The starting design is a 64-residue minibinder set against the putative selenium-dependent hydroxylase accessory protein YqeC. All structures and binding effects here are computed predictions, and experiments might show otherwise.

Target sequence: MNEAQSWRQTLGLSAREHIALVGGGGKTTTLWSVAKELATSAGDRGTIATSTTKAGAPPAGVPLVIWNADAGYGQLAEDVSAAARSTSLVAVGSGVRNDRLQAVNPPVLDQLFSQDAAHVVNEADGARMKPFKAPAHHEPVLARSTTFAIIVLGRDAMRSPIDDDHLHRAELIAQLAGASLGSELSASHVAAIVATYISKIKCQAAAARIALLINKLDDGPDEESERVVRAVSHLPLDRIAGACQLTMEARLWRLR

Starting binder: MLTKEEKIKKLWDAYMAYVEKFPNDPKAASVGFPDGYVDLDGLEDLDDATLDAAYEYIEEKLKE

Here is the predicted structure of the unmutated complex.
Amino acid sequence: MNEAQSWRQTLGLSAREHIALVGGGGKTTTLWSVAKELATSAGDRGTIATSTTKAGAPPAGVPLVIWNADAGYGQLAEDVSAAARSTSLVAVGSGVRNDRLQAVNPPVLDQLFSQDAAHVVNEADGARMKPFKAPAHHEPVLARSTTFAIIVLGRDAMRSPIDDDHLHRAELIAQLAGASLGSELSASHVAAIVATYISKIKCQAAAARIALLINKLDDGPDEESERVVRAVSHLPLDRIAGACQLTMEARLWRLR
Amino acid sequence: MLTKEEKIKKLWDAYMAYVEKFPNDPKAASVGFPDGYVDLDGLEDLDDATLDAAYEYIEEKLKE
Repeated sequence: MNEAQSWRQTLGLSAREHIALVGGGGKTTTLWSVAKELATSAGDRGTIATSTTKAGAPPAGVPLVIWNADAGYGQLAEDVSAAARSTSLVAVGSGVRNDRLQAVNPPVLDQLFSQDAAHVVNEADGARMKPFKAPAHHEPVLARSTTFAIIVLGRDAMRSPIDDDHLHRAELIAQLAGASLGSELSASHVAAIVATYISKIKCQAAAARIALLINKLDDGPDEESERVVRAVSHLPLDRIAGACQLTMEARLWRLR
Repeated sequence: MLTKEEKIKKLWDAYMAYVEKFPNDPKAASVGFPDGYVDLDGLEDLDDATLDAAYEYIEEKLKE
């Protein structure tokens, strides 16, 4: 286990990535932290932050480009290029409704990654602000060109009761993990959910590398995070990482 | 009669089949009804009639 200085180092990111974030809460913070780092790379054509789920508005200073199917991919490319001239980080969505960025569908992401941007970072499912969840049948929503997926687990999910007050889609968690509603979420339950995410990710983007990110490690890695690492050690994850989200700059650990 | 969960599953599978068949068509990003858009994030918020209509729309497009 090593503390690292960057997302690239911690996750083993290549020079060009299309990243999907799935799982529990903290995905939005992770998305912007990763996207900001990727945007500082030399020779970038811009990094695009986007979402296949409804999301919060982009941070101040990040231009927003709106996908419009009637205008088509040519107009999208022009709008992204224009926005990228002023900043190296651009947000893309299909509109704004009730102060929320509206999602785009996967083919938009494939177009952006193939033609318009150096990197794409996508928030690929919602968690209703809960620290962990199970994926419904229609979740996550990944594009075929996804090269890397990050499964996010909030540390505060561990030992939480398996119910809708603490976790998202608790009945599905119980079903997938073979657990009772109301019992405490354990590392073995997390492993069952992570296995489900890996399967769904590989079905949608067969070549994607996959990491588990244990977020909210305020005091660094602990016994419970180590139980999770052991429980998922048999799964085909390319990386297991930790992060502390309480700072403007994340503290990062390569946990395996 | 299909449950809502079963309708969502069928619609999702049909949409993914459509995107697979037409990966470079910009209309794949907008396939749906009546405006040609399927909001994949909002599937659980749709009523049964809307789910059925979206499914029928995508199935018709798959036959083209």

The binder's first helix lays I8, K9, W12 and D13 along the target loop bearing H137, H138 and V141. Further along, its Y15 and V19 meet target N105 to P107. Binder P26 and A29, in the following loop, rest against the target's aromatic Y73 and W67. Backbone hydrogen bonds from binder A29 and V38 hold target N105, and the second helix reaches target T53, H138 and R169. This design is the first lead.

## Variant 1

Y15->F/L43->R is predicted to bind worse than the start. The first replacement removes a hydroxyl beside target N105 and P106, and the second puts a charge where leucine lay against target H138. The variant cannot be placed reliably, so the cause stays open.

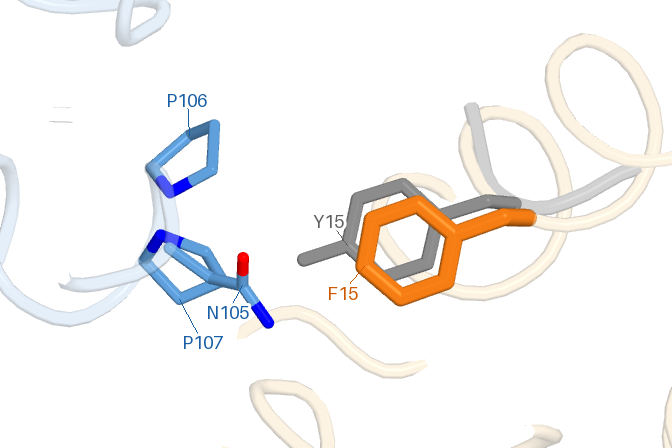
Binder Y15->F by target N105, P106 and P107, with the old side chain gray, the new orange and target residues blue. Only one of the repeated predictions is pictured each time, with dashes for its possible hydrogen bonds; the discussion ignores those that don't recur across predictions.

## Variant 2

K9->Q/Y15->F comes out behind in the prediction. Binder position 9, which lay against target H137, loses its charge, and the binding arrangement is again uncertain. The shared Y15->F suggests that the hydroxyl matters, though neither variant isolates it.

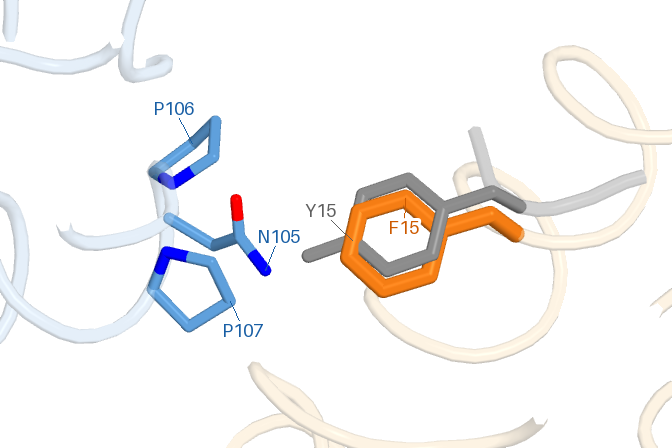
Binder Y15->F with target N105, P106 and P107.

## Variant 3

For F33->R/D39->I, the predicted effect is positive. Binder loop position 39 trades a salt bridge with target K54 for nonpolar contact with A103. Neighboring L40 gains a backbone hydrogen bond to target N105 and contact with P106. Position 33, in the first strand, has no consistent partner before or after, so isoleucine is the likelier, though unproven, contributor. Both replacements enter the current lead.

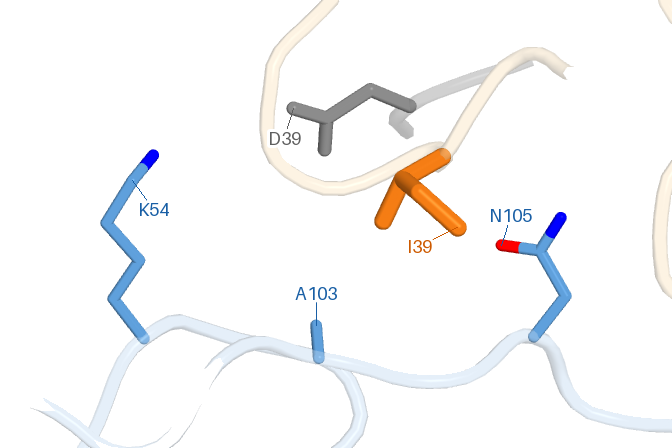
Binder D39->I among target K54, A103 and N105.

## Variant 4

P26->Q/L40->I leaves predicted binding essentially unchanged. These loop residues keep similar roles: glutamine still meets target Y73, and isoleucine retains target P106, V141 and the backbone bond to N105. Binder V19 slips off target P107. Neither replacement is kept.

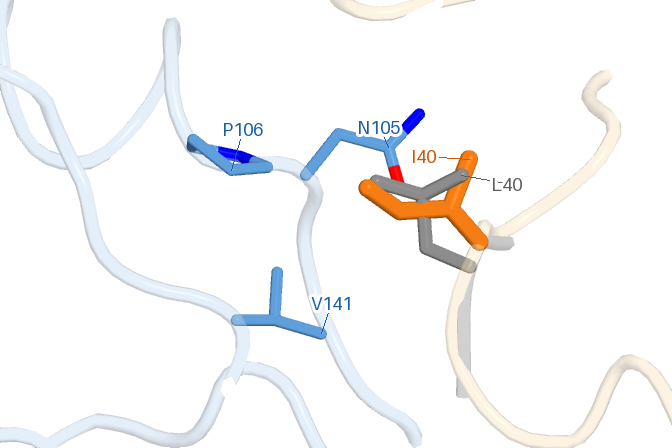
Binder L40->I beside target N105, P106 and V141.

## Variant 5

D25->E/A29->V falls far behind the current lead in the prediction. Binder D25 only grazed target Y73, whereas A29 sat against W67 with its backbone bonded to N105. A branched valine may crowd that spot, but there is no dependable structure to confirm it.

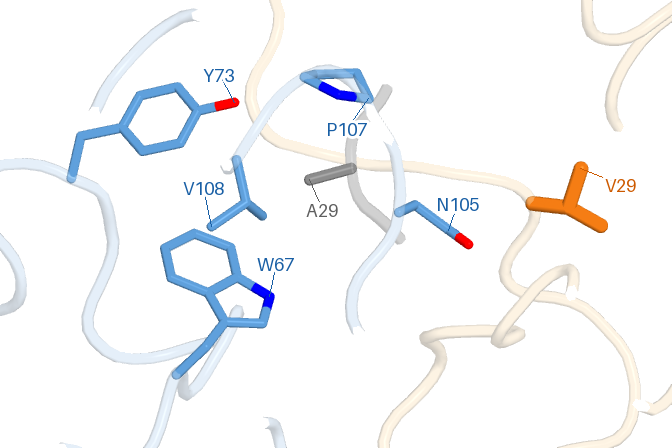
Binder A29->V, overlaid on the earlier pose, with target W67, Y73 and N105.

## Variant 6

The predicted effect of Y15->I/D41->Y is strongly negative. Binder D41, in the second helix, made a hydrogen bond to target T53 and a salt bridge with K54, a combination that neutral tyrosine cannot reproduce. Y15 touched the target only lightly, but with the variant's placement unresolved, losing its ring may also count.

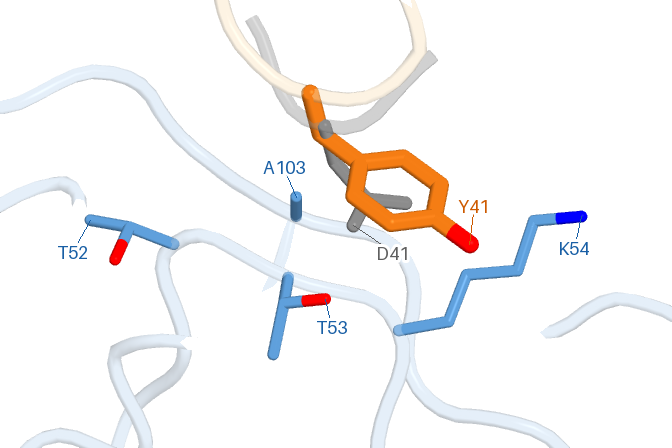
Binder D41->Y near target T52, T53, K54 and A103.

## Variant 7

With K9->E/L43->S, the design is predicted to bind worse. Glutamate still lies against target H137, but the small, polar serine hardly reaches H138, and binder L40 loses packing against target N105 and P106. Reduced nonpolar contact is a plausible cause, although the charge reversal may contribute.

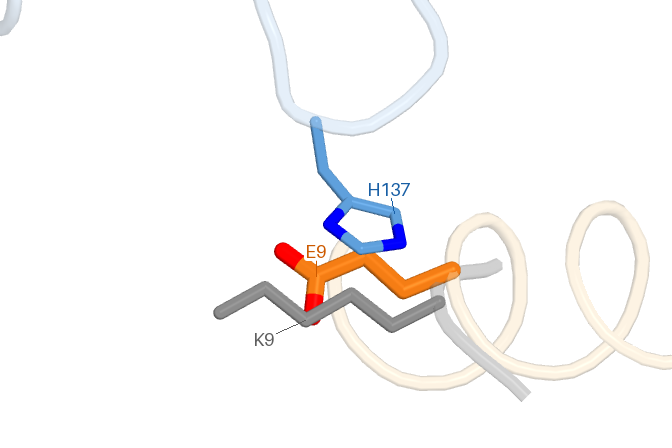
Binder K9->E next to target H137.

## Variant 8

I8->M/K9->H has a negative predicted effect. Histidine preserves the first helix's contact with target H137, while methionine only skims H138. The stiffer, branched isoleucine may fit that ring better, but the replacements cannot be judged separately.

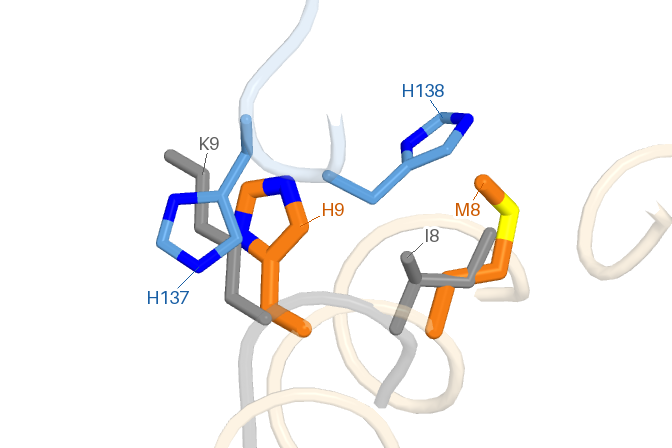
Binder I8->M/K9->H facing target H137 and H138.

## Variant 9

E20->D/D25->L is predicted to bind far worse. Aspartate shortens the helix side chain that paired with target R144, and leucine replaces a loop charge at the fringe of target Y73. No trustworthy arrangement emerges. Aspartate often suits turns better than helices, so either change could disturb the binder's own shape.

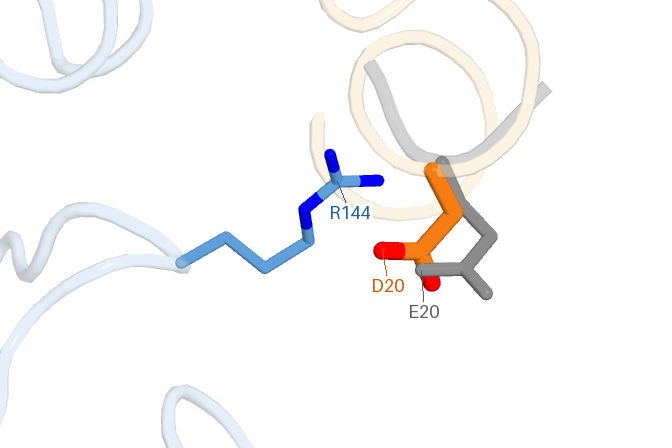
Binder E20->D opposite target R144.

## Variant 10

V38->S/D45->Y comes out behind in the prediction. Serine, in the second strand, hydrogen-bonds to target N105, tyrosine bonds to target R128, and binder D35 pairs with target R97. However, the hydrogen bonds from binder L40 to N105 and from D41 to T53 disappear, and binder R33 nears the likewise positive R97. These costs may outweigh the additions.

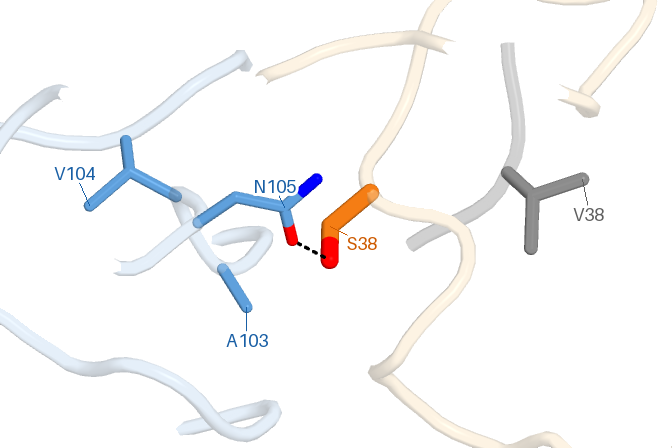
Binder V38->S by target A103, V104 and N105, with the old binder overlaid on the new pose.

## Variant 11

W12->F/E20->A comes out ahead in the prediction. The smaller ring keeps target H138 but releases H137 and V141, and alanine gives up the R144 salt bridge. Binder M16 newly meets target Q204. The contacts alone hardly explain the gain; perhaps helix-favoring alanine and a compact ring let the first helix settle better. This becomes the current lead.

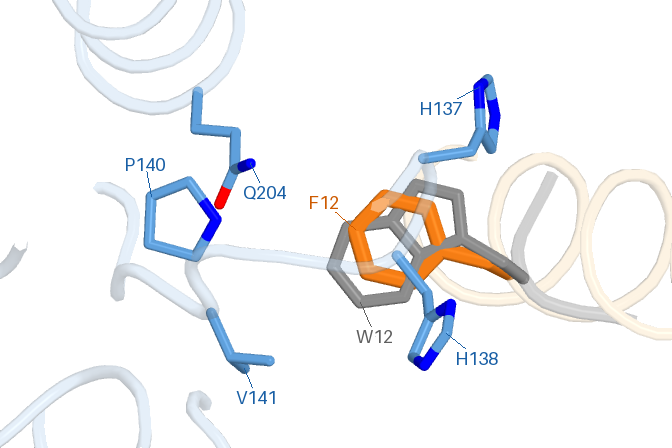
Binder W12->F amid target H137, H138, V141 and Q204.

## Variant 12

For D13->E/M16->K, the predicted effect is negative. Glutamate maintains the hydrogen bond to target H137, though with less packing. Lysine leaves target Q204 and brushes R144, so a positive charge may be a poor substitute for nonpolar methionine here.

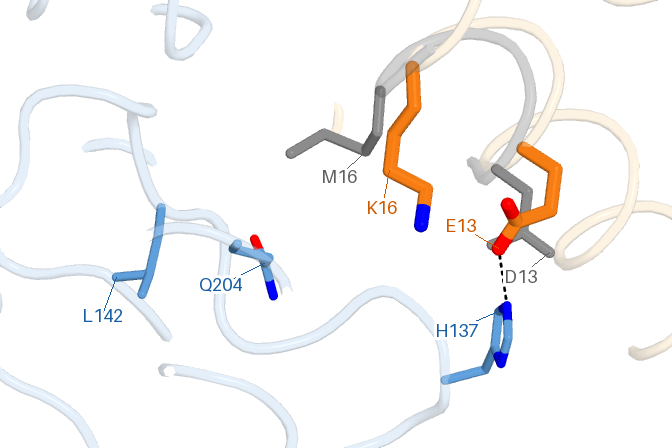
Binder D13->E/M16->K with target H137, L142 and Q204.

## Variant 13

F12->Y/L40->A is predicted to bind worse. Tyrosine reaches target H137 as well as H138, and alanine exchanges target P106 for T52. The second helix gains salt bridges, but binder V38 loses its backbone bond to target N105 and I39 leaves A103, while M16 parts from target Q204. These indirect losses may matter more than side-chain size.

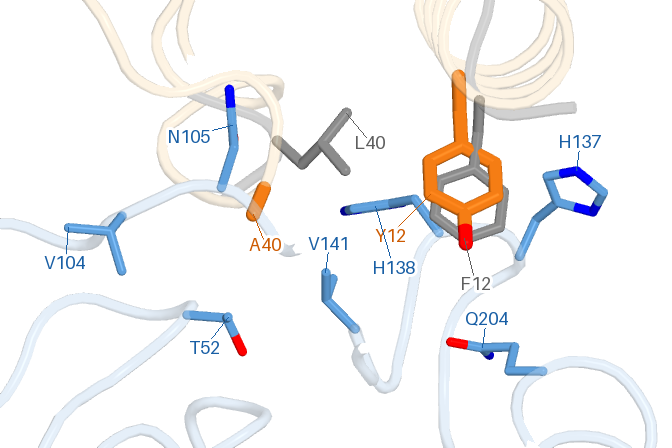
Binder F12->Y/L40->A with target T52, N105, H137, H138 and V141.

## Variant 14

V19->K/S30->Q has a large negative predicted effect. Binder V19 offered a nonpolar surface to target P107, which probably suits charged lysine less well. Glutamine also enlarges a loop residue that lightly met target A69 and N105. The modelled complex is too uncertain to apportion blame.

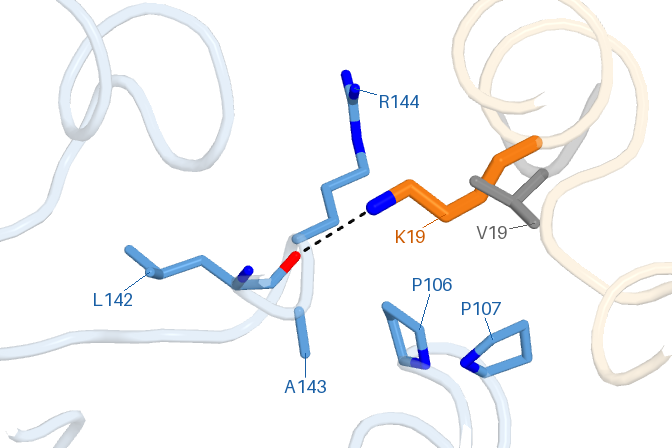
Binder V19->K near target P106, P107 and R144.

## Variant 15

K9->D/F12->Y comes out about level in the prediction and is not carried forward. The new side chains keep target H137 and H138 respectively, although binder M16 loses Q204. Tyrosine seems tolerable here, which points tentatively to L40->A, or the combination, in variant 13.

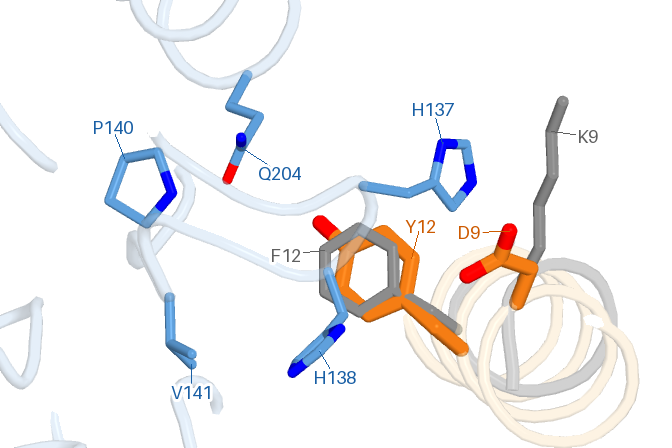
Binder K9->D/F12->Y alongside target H137, H138 and V141.

## Variant 16

P26->L/L40->G is predicted to bind far better. Where proline met only target Y73, leucine nestles among W67, Y73, P107, V108 and Q111. Its backbone, which now has the amide hydrogen that proline lacks, bonds to target N105.

The binder shifts: G40 nearly leaves the interface and A29 releases target W67 and N105, while F12 reaches target H137 and V141, and K27 meets A69. Filling a largely hydrophobic pocket probably helps, and flexible glycine may permit the move. Both replacements join the current lead.

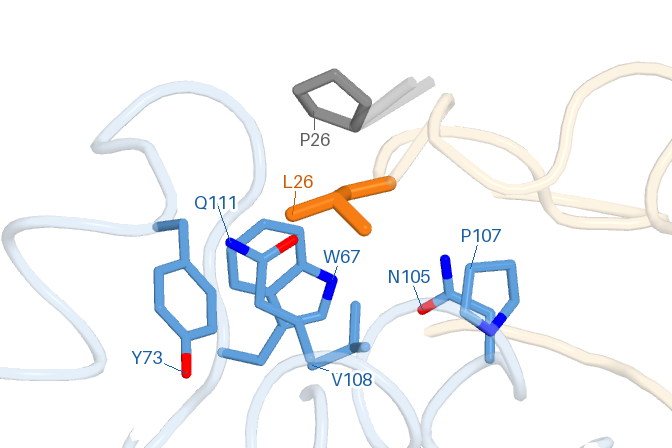
Binder P26->L with target W67, Y73, N105, P107, V108 and Q111.

## Variant 17

D25->L/G36->S lands far behind in the prediction. Binder D25 was at the edge of target P107, and G36, in the second strand, skimmed S94, G95 and Q102. Neither new residue finds a lasting partner. Despite some gains around target A103 and N105, binder L26 loses W67, F12 loses V141 and Y15 loses P106, suggesting an indirect disturbance of the fit.

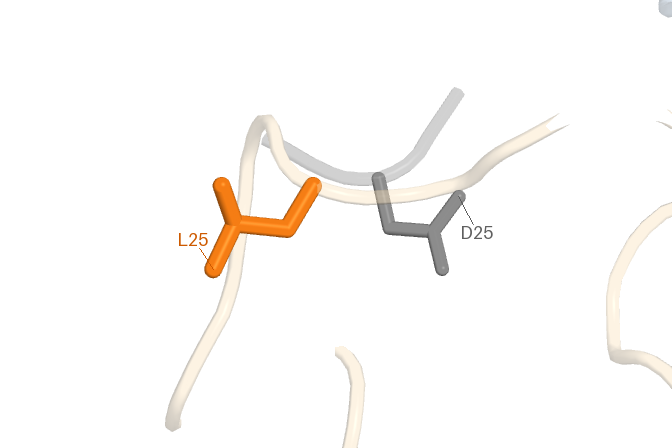
Binder D25->L, with no target residue near enough to draw.

## What the target favors

The best design overall is variant 16, predicted to bind far better than the start, with a confidently modelled interface. It carries W12->F/E20->A/P26->L/F33->R/D39->I/L40->G.

Final binder: MLTKEEKIKKLFDAYMAYVAKFPNDLKAASVGRPDGYVIGDGLEDLDDATLDAAYEYIEEKLKE

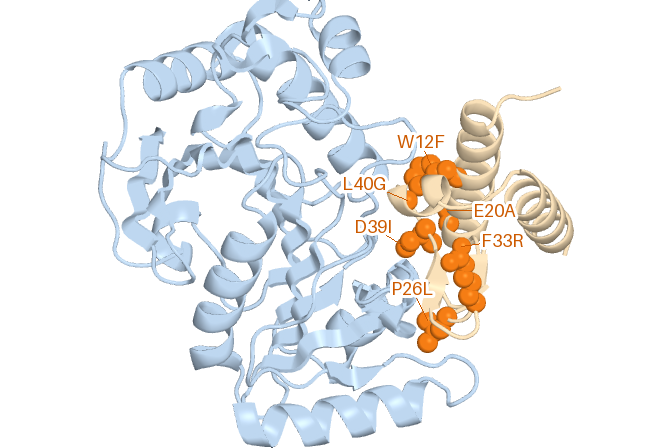
The final complex, with the target pale blue, the binder pale orange and side chains that differ from the start as orange spheres.

The predictions favor well-fitted nonpolar side chains: leucine at binder position 26 between target W67, Y73 and V108, an aromatic ring at 12 against H137, H138 and V141, and isoleucine at 39 against T52 and A103. Binder I8, Y15, M16, V19 and Y37 extend this surface. Alanine at 20 and glycine at 40 belong to the favored combination, though their separate contributions are unknown.

Among polar contacts, the favored design offers target N105 backbone hydrogen bonds from binder positions 26 and 28. It also places acidic side chains at 13 for target H137, 35 for R97, 41 for T53, 44 for R128 and R169, and 45 for K54.

Because the replacements come in pairs, the warnings are provisional. The predictions argue against replacing binder Y15, D25, D41 or L43, putting lysine at 16 or 19, and enlarging A29 or G36. They also disfavor adding polar contacts at the expense of the existing backbone bonds to target N105.